A surface that mixes aromatic side chains, exposed backbone and charged groups poses a chemical problem: a binder must cover the rings without stranding polar atoms away from water. Such a site lay on imidazole glycerol phosphate synthase subunit HisH from Candidatus Bathyarchaeota archaeon, the target of a 116-residue nanobody.

Target sequence: MLKFAIVNYGVGNLRNVKRGFENLGVNASITNDQKEILESDAIIFPGVGAFAEAMKNLSPIKNELKETITAGKPVFGICLGLQLLFTKSHEGGVSYGLGLVKGEITKILANVKLPHIGWNTIEIARKNPIVEGIPNNSFMYFVHTYIPKPTQEEVTVAETEYGTRFPSIIAKKNVFATQFHPEKSGKTGLKILENFVKIVKR

Starting nanobody: QVQLQESGGGLVQAGGSLRLSCAASGNSFSTYLVGWYRQAPGKEREFVAGIYGDRTSYADSVKGRFTISRDNAKNTVYLQMNSLKPEDTAVYYCAALSGSGLYEYWGQGTQVTVSS

All structures and binding outcomes were computational estimates, and none was measured. Numbering ran sequentially along each chain, without an antibody scheme, and residues not labelled as the target's belonged to the nanobody. Each variant was compared with the best design so far, termed the reference.

## Variant 1

L33->P + Y58->L replaced a CDR1 leucine resting on target W119 and F139, and a CDR2 tyrosine grazing target N136. The predicted interaction suffered greatly. No reliable pose emerged, perhaps because proline covered the rings poorly or distorted the backbone.

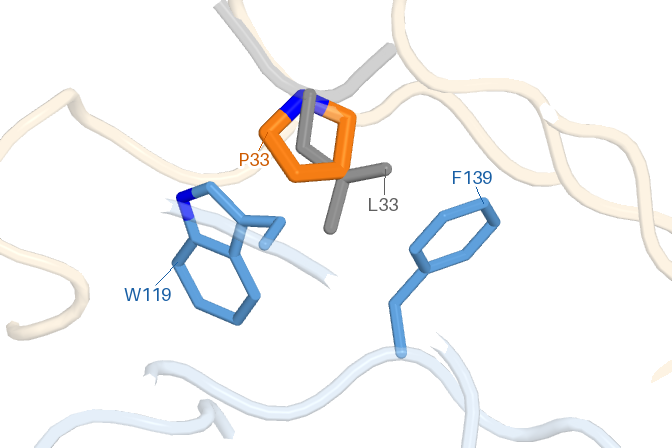
L33->P, with the old side chain gray, the new one orange, and target W119 and F139 blue. Only one of the repeated predictions is pictured each time, with dashes for its possible hydrogen bonds; the description keeps to bonds found in a majority of the models.

## Variant 2

F29->I + T31->N + D54->G altered CDR1 and CDR2 residues lacking persistent target contacts. With these mutations in place, predicted binding was about the same, and the reference was kept. The replacements also stayed off the target, probably explaining the tolerance.

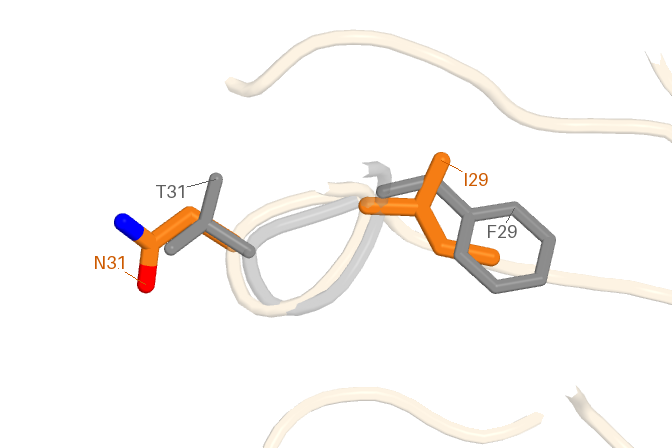
F29->I + T31->N, with no target residue near enough to draw.

## Variant 3

S57->W + L102->H replaced a CDR2 serine that lay against target N137 and F139, hydrogen-bonding to the former's backbone, and a CDR3 leucine brushing target N16. For predicted binding, the pair was very harmful. The pose became uncertain; tryptophan may have been too large for the serine's niche.

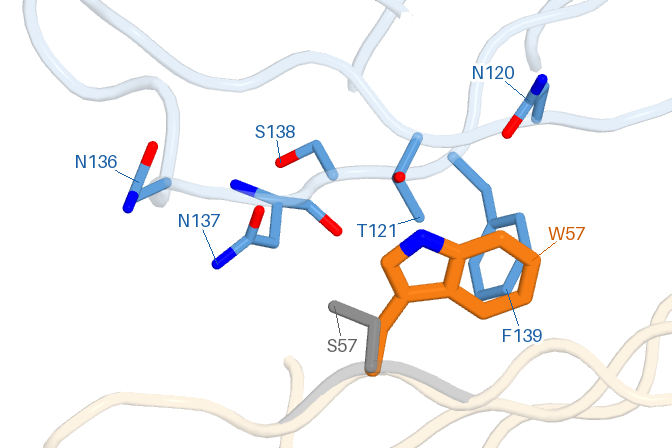
S57->W laid onto the reference pose, near target N137, S138 and F139.

## Variant 4

Y52->D + G99->L changed a CDR2 tyrosine covering target G118, W119 and F139, and a CDR3 glycine whose backbone hydrogen-bonded to target Y141. Judged against the reference, the modelled hold was far looser. No dependable pose remained, plausibly because aspartate brought charge to a nonpolar patch, although leucine could also have strained CDR3.

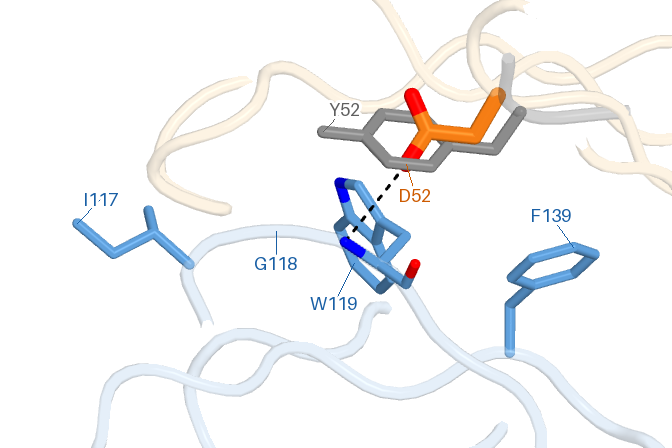
Y52->D beside target G118, W119 and F139.

## Variant 5

In F29->I + L33->Y + S98->Q, F29 had no lasting contact, L33 lay on target W119 and F139, and the CDR3 backbone at S98 hydrogen-bonded to target W119. The prediction was a probable improvement, and this variant became the reference.

Y33 retained both aromatic partners, while I29 and Q98 had no stable contacts. In the framework, F47 now met target P135 and W106 met target K187. Tyrosine's broader face may have suited the rings and adjusted the nanobody's seating, but no mutation was tested alone.

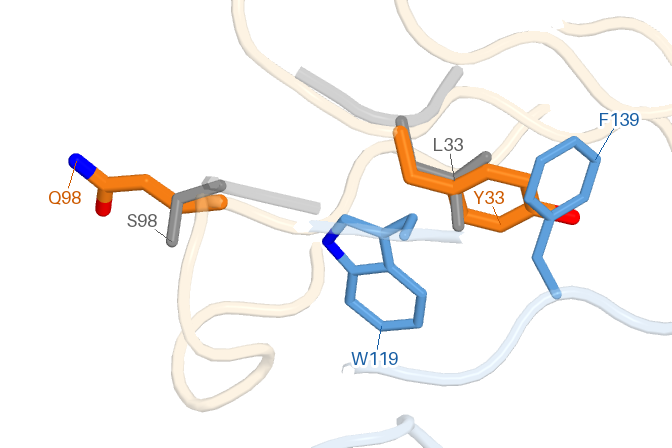
L33->Y + S98->Q with target W119 and F139.

## Variant 6

G101->D + L102->F changed CDR3, where G101 skimmed target W119 and K184, and L102 grazed target N16. The computed interaction suffered. F102 settled against target N16 and E104 hydrogen-bonded to the backbone of target K187, but D101 made no regular contact and G99 lost a backbone hydrogen bond to target W119. A rearranged loop may have cost more than it gained.

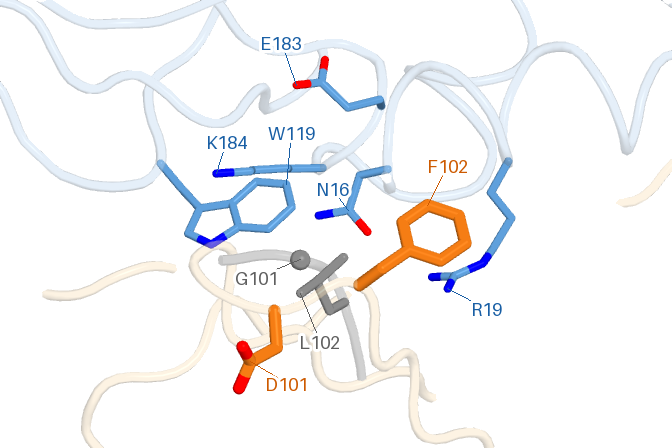
G101->D + L102->F near target N16, W119 and K184.

## Variant 7

I51->V + R55->N altered CDR2. I51 brushed target F139, while R55 lay against target N120 and F139 and hydrogen-bonded to target N120 and the backbone of target W119. With both mutations in place, predicted binding was weaker.

V51 behaved like isoleucine. N55 kept the hydrogen bond to target N120 and the contact with target F139, but lost the backbone bond and the packing against target N120. Asparagine probably lacked arginine's reach.

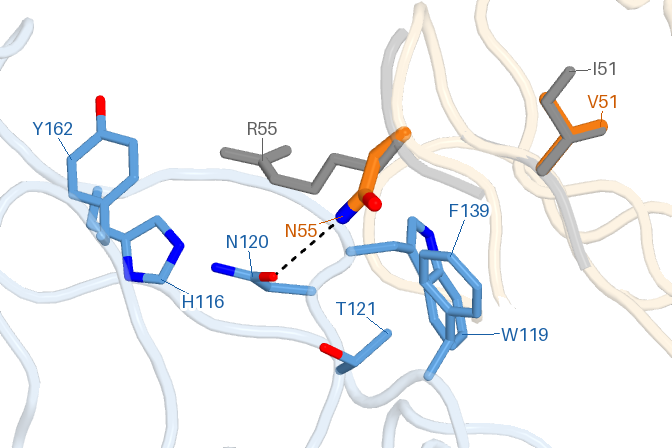
I51->V + R55->N near target W119, N120 and F139.

## Variant 8

T31->N + Y103->K replaced CDR1 and CDR3 residues with no sustained target contact. For predicted binding, the pair was beneficial, and the variant became the reference. Neither new residue engaged the target consistently, so their contacts did not explain the gain.

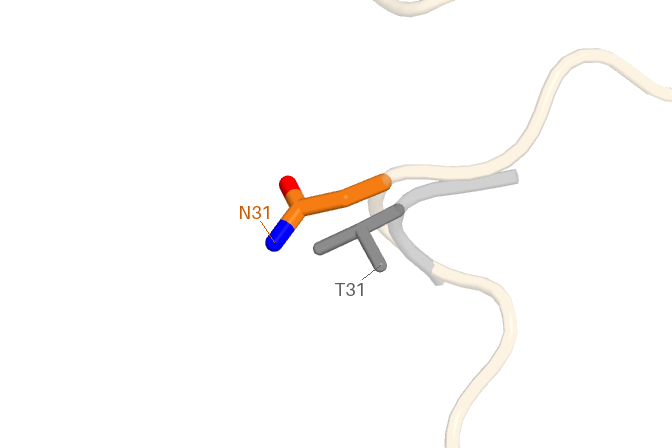
T31->N, with no target residue within drawing range.

## Variant 9

G50->Y + L102->V changed a CDR2 glycine just touching target F139 and the leucine that now rested on target N16 and K184. Compared with the reference, the predicted hold was much looser. The nanobody could not be placed reliably; tyrosine may have crowded target F139.

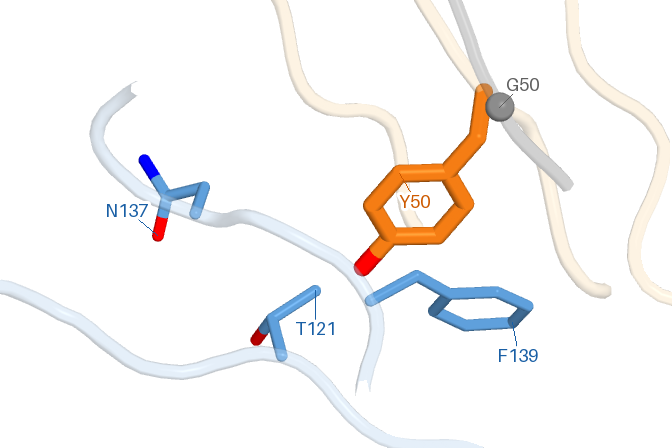
G50->Y near target T121, N137 and F139.

## Variant 10

In G50->W + I51->W + Q98->M, the first two positions had grazed target F139 and the third target W119. The prediction was a severe impairment. No convincing pose formed, possibly because two indole rings overfilled the base of CDR2.

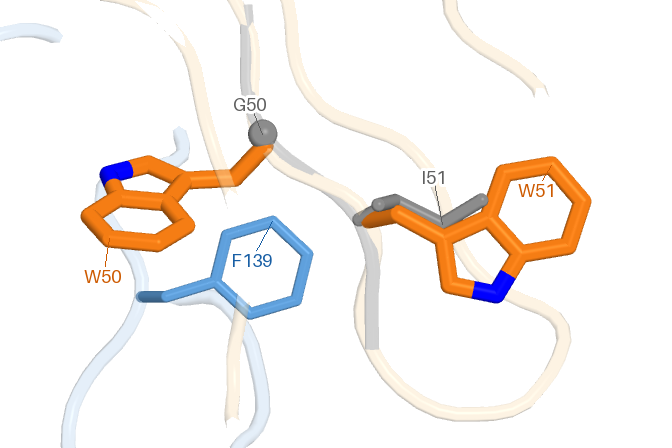
G50->W + I51->W laid onto the reference pose, beside target F139.

## Variant 11

S57->R + S100->A replaced the serine bonded to the backbone of target N137 and a CDR3 serine skimming target Y141. The modelled interaction suffered badly, leaving the pose unresolved. As with tryptophan, a large residue at position 57 may have disrupted a close polar fit.

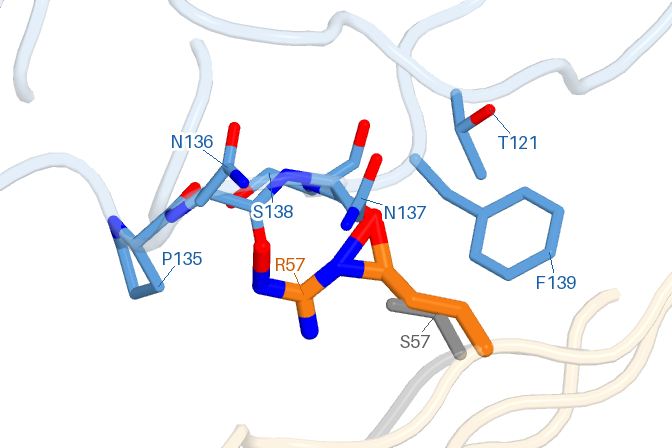
S57->R near target N136, N137 and F139.

## Variant 12

Y33->R + S100->Q changed the tyrosine on target W119 and F139 and the serine lightly touching target Y141. With these in place, expected binding was far weaker. No contacts could be assigned confidently. Flexible, charged arginine was perhaps a poor substitute for a ring.

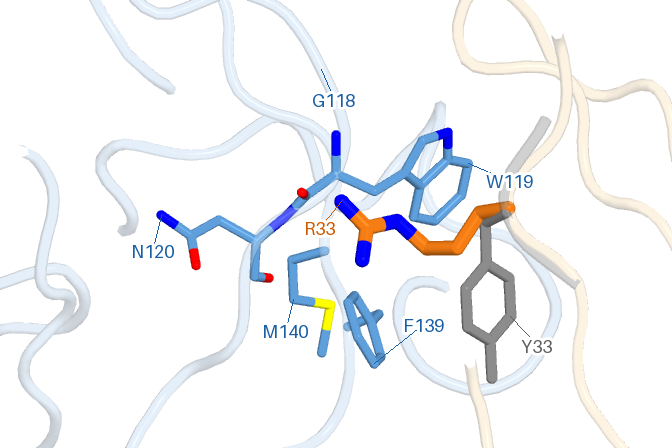
Y33->R laid onto the reference pose, near target W119 and F139.

## Variant 13

Y33->A + L97->P + S100->E altered the same two positions and a CDR3 leucine lying against target W119. For computed binding, the combination was highly damaging. The pose was indeterminate, plausibly because target W119 lost two packing partners at once.

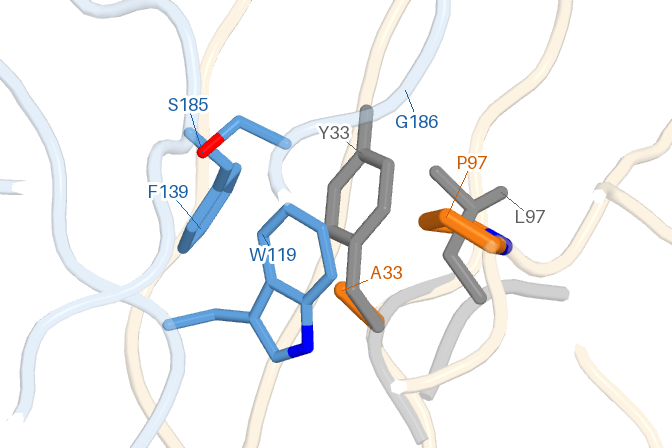
Y33->A + L97->P near target W119 and F139.

## Variant 14

G50->E + Y52->F replaced the glycine beside target F139 and the tyrosine over target G118, W119 and F139. Relative to the reference, the modelled hold was far looser, with no trustworthy pose. Since phenylalanine preserved the ring, glutamate's bulk and charge seemed the likelier cause, though the missing hydroxyl could have mattered.

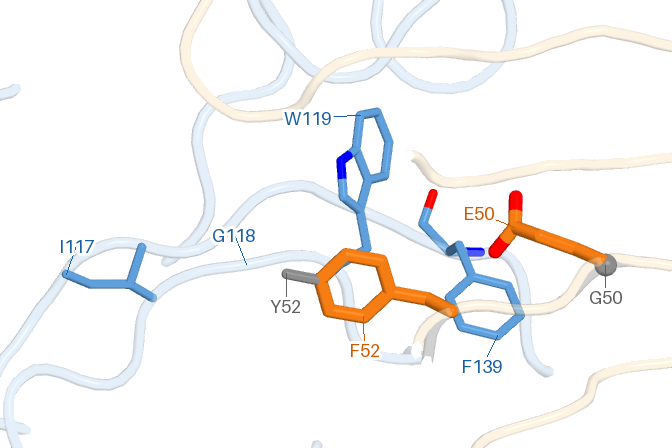
G50->E + Y52->F laid onto the reference pose, near target G118, W119 and F139.

## Variant 15

G50->S + R55->S + G99->F changed the glycine beside target F139, the arginine bonded to target W119 and N120, and a glycine now brushing target W119, Y141 and K184. A large impairment was predicted, and the pose was uncertain. Shortening R55 may again have sacrificed hydrogen bonding, while either glycine site may have lacked room.

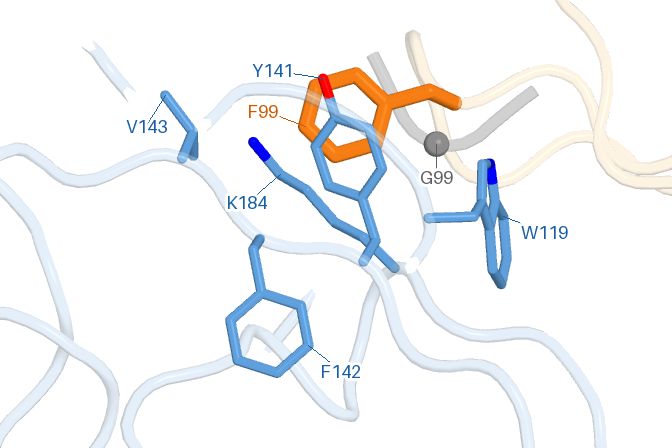
G99->F laid onto the reference pose, near target W119, Y141 and K184.

## Variant 16

In G50->Q + S100->Y + L102->F, G50 had grazed target F139, S100 had grazed target Y141, and L102 had rested on target N16 and K184. The predicted interaction suffered heavily. No secure placement emerged, and crowding by the enlarged side chains was a plausible cause.

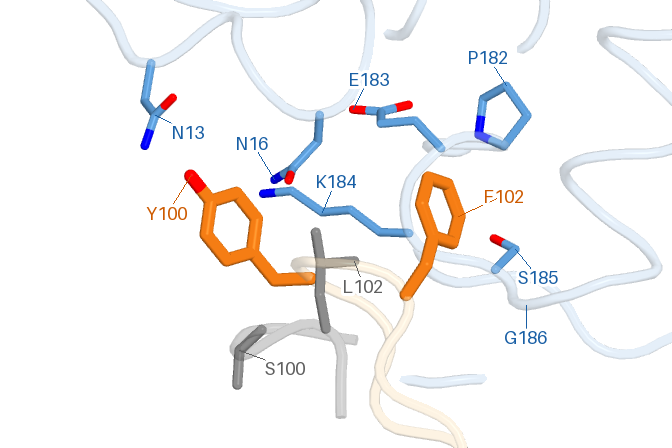
S100->Y + L102->F laid onto the reference pose, near target N16, E183 and K184.

## Variant 17

Y52->S + S100->G removed the ring covering target G118, W119 and F139 and the serine side chain near target Y141. With both in place, computed binding was much weaker. S52 reached only target F139, G100 skimmed target Y141 and K184, and W106 lost its contact with target K187. Reduced aromatic coverage was the likely reason.

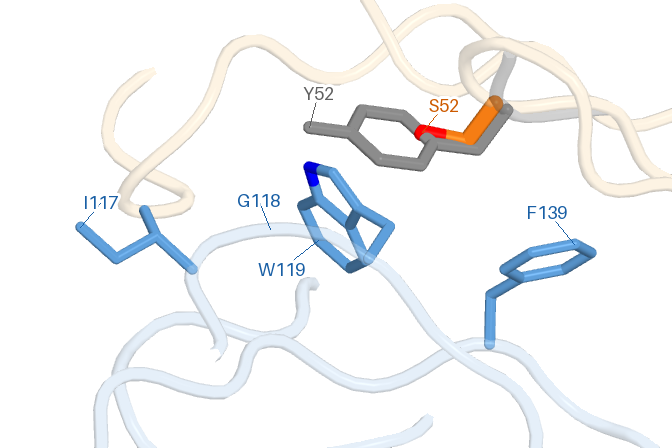
Y52->S beside target G118, W119 and F139.

## The resulting design

Variant 8 was the best overall, carrying F29->I + T31->N + L33->Y + S98->Q + Y103->K. Its predicted binding was far better than the starting nanobody's, and its interface was modelled with moderate confidence.

Final nanobody: QVQLQESGGGLVQAGGSLRLSCAASGNSISNYYVGWYRQAPGKEREFVAGIYGDRTSYADSVKGRFTISRDNAKNTVYLQMNSLKPEDTAVYYCAALQGSGLKEYWGQGTQVTVSS

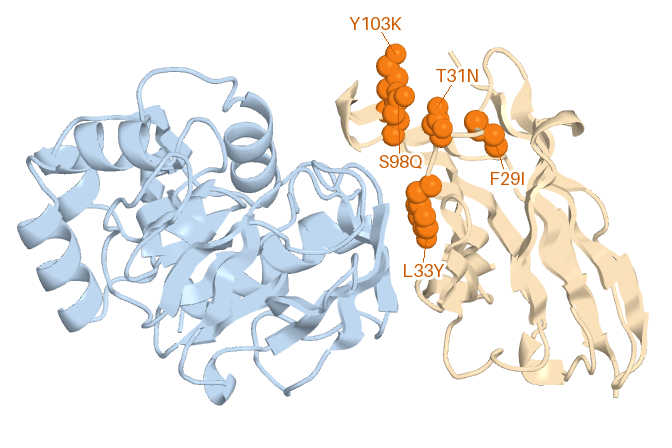
The final complex, with the target pale blue, the nanobody pale orange and the side chains differing from the start as orange spheres.

The predictions favored covering target W119 and F139 with aromatic residues at positions 33 and 52, supported by nonpolar L97. Alongside these, they favored a long hydrogen-bond donor at 55 for target W119 and N120, and a small polar residue at 57 for the backbone of target N137. At the margins, F47 met target P135, L102 lay on target N16 and K184, and target K187 packed against W106 and formed a salt bridge with E104.

The predictions disfavored variants that removed the central rings, shortened R55, enlarged S57, replaced L102, or put side chains on G50 or G99. Because mutations always came in groups, each of these positional preferences remained an inference.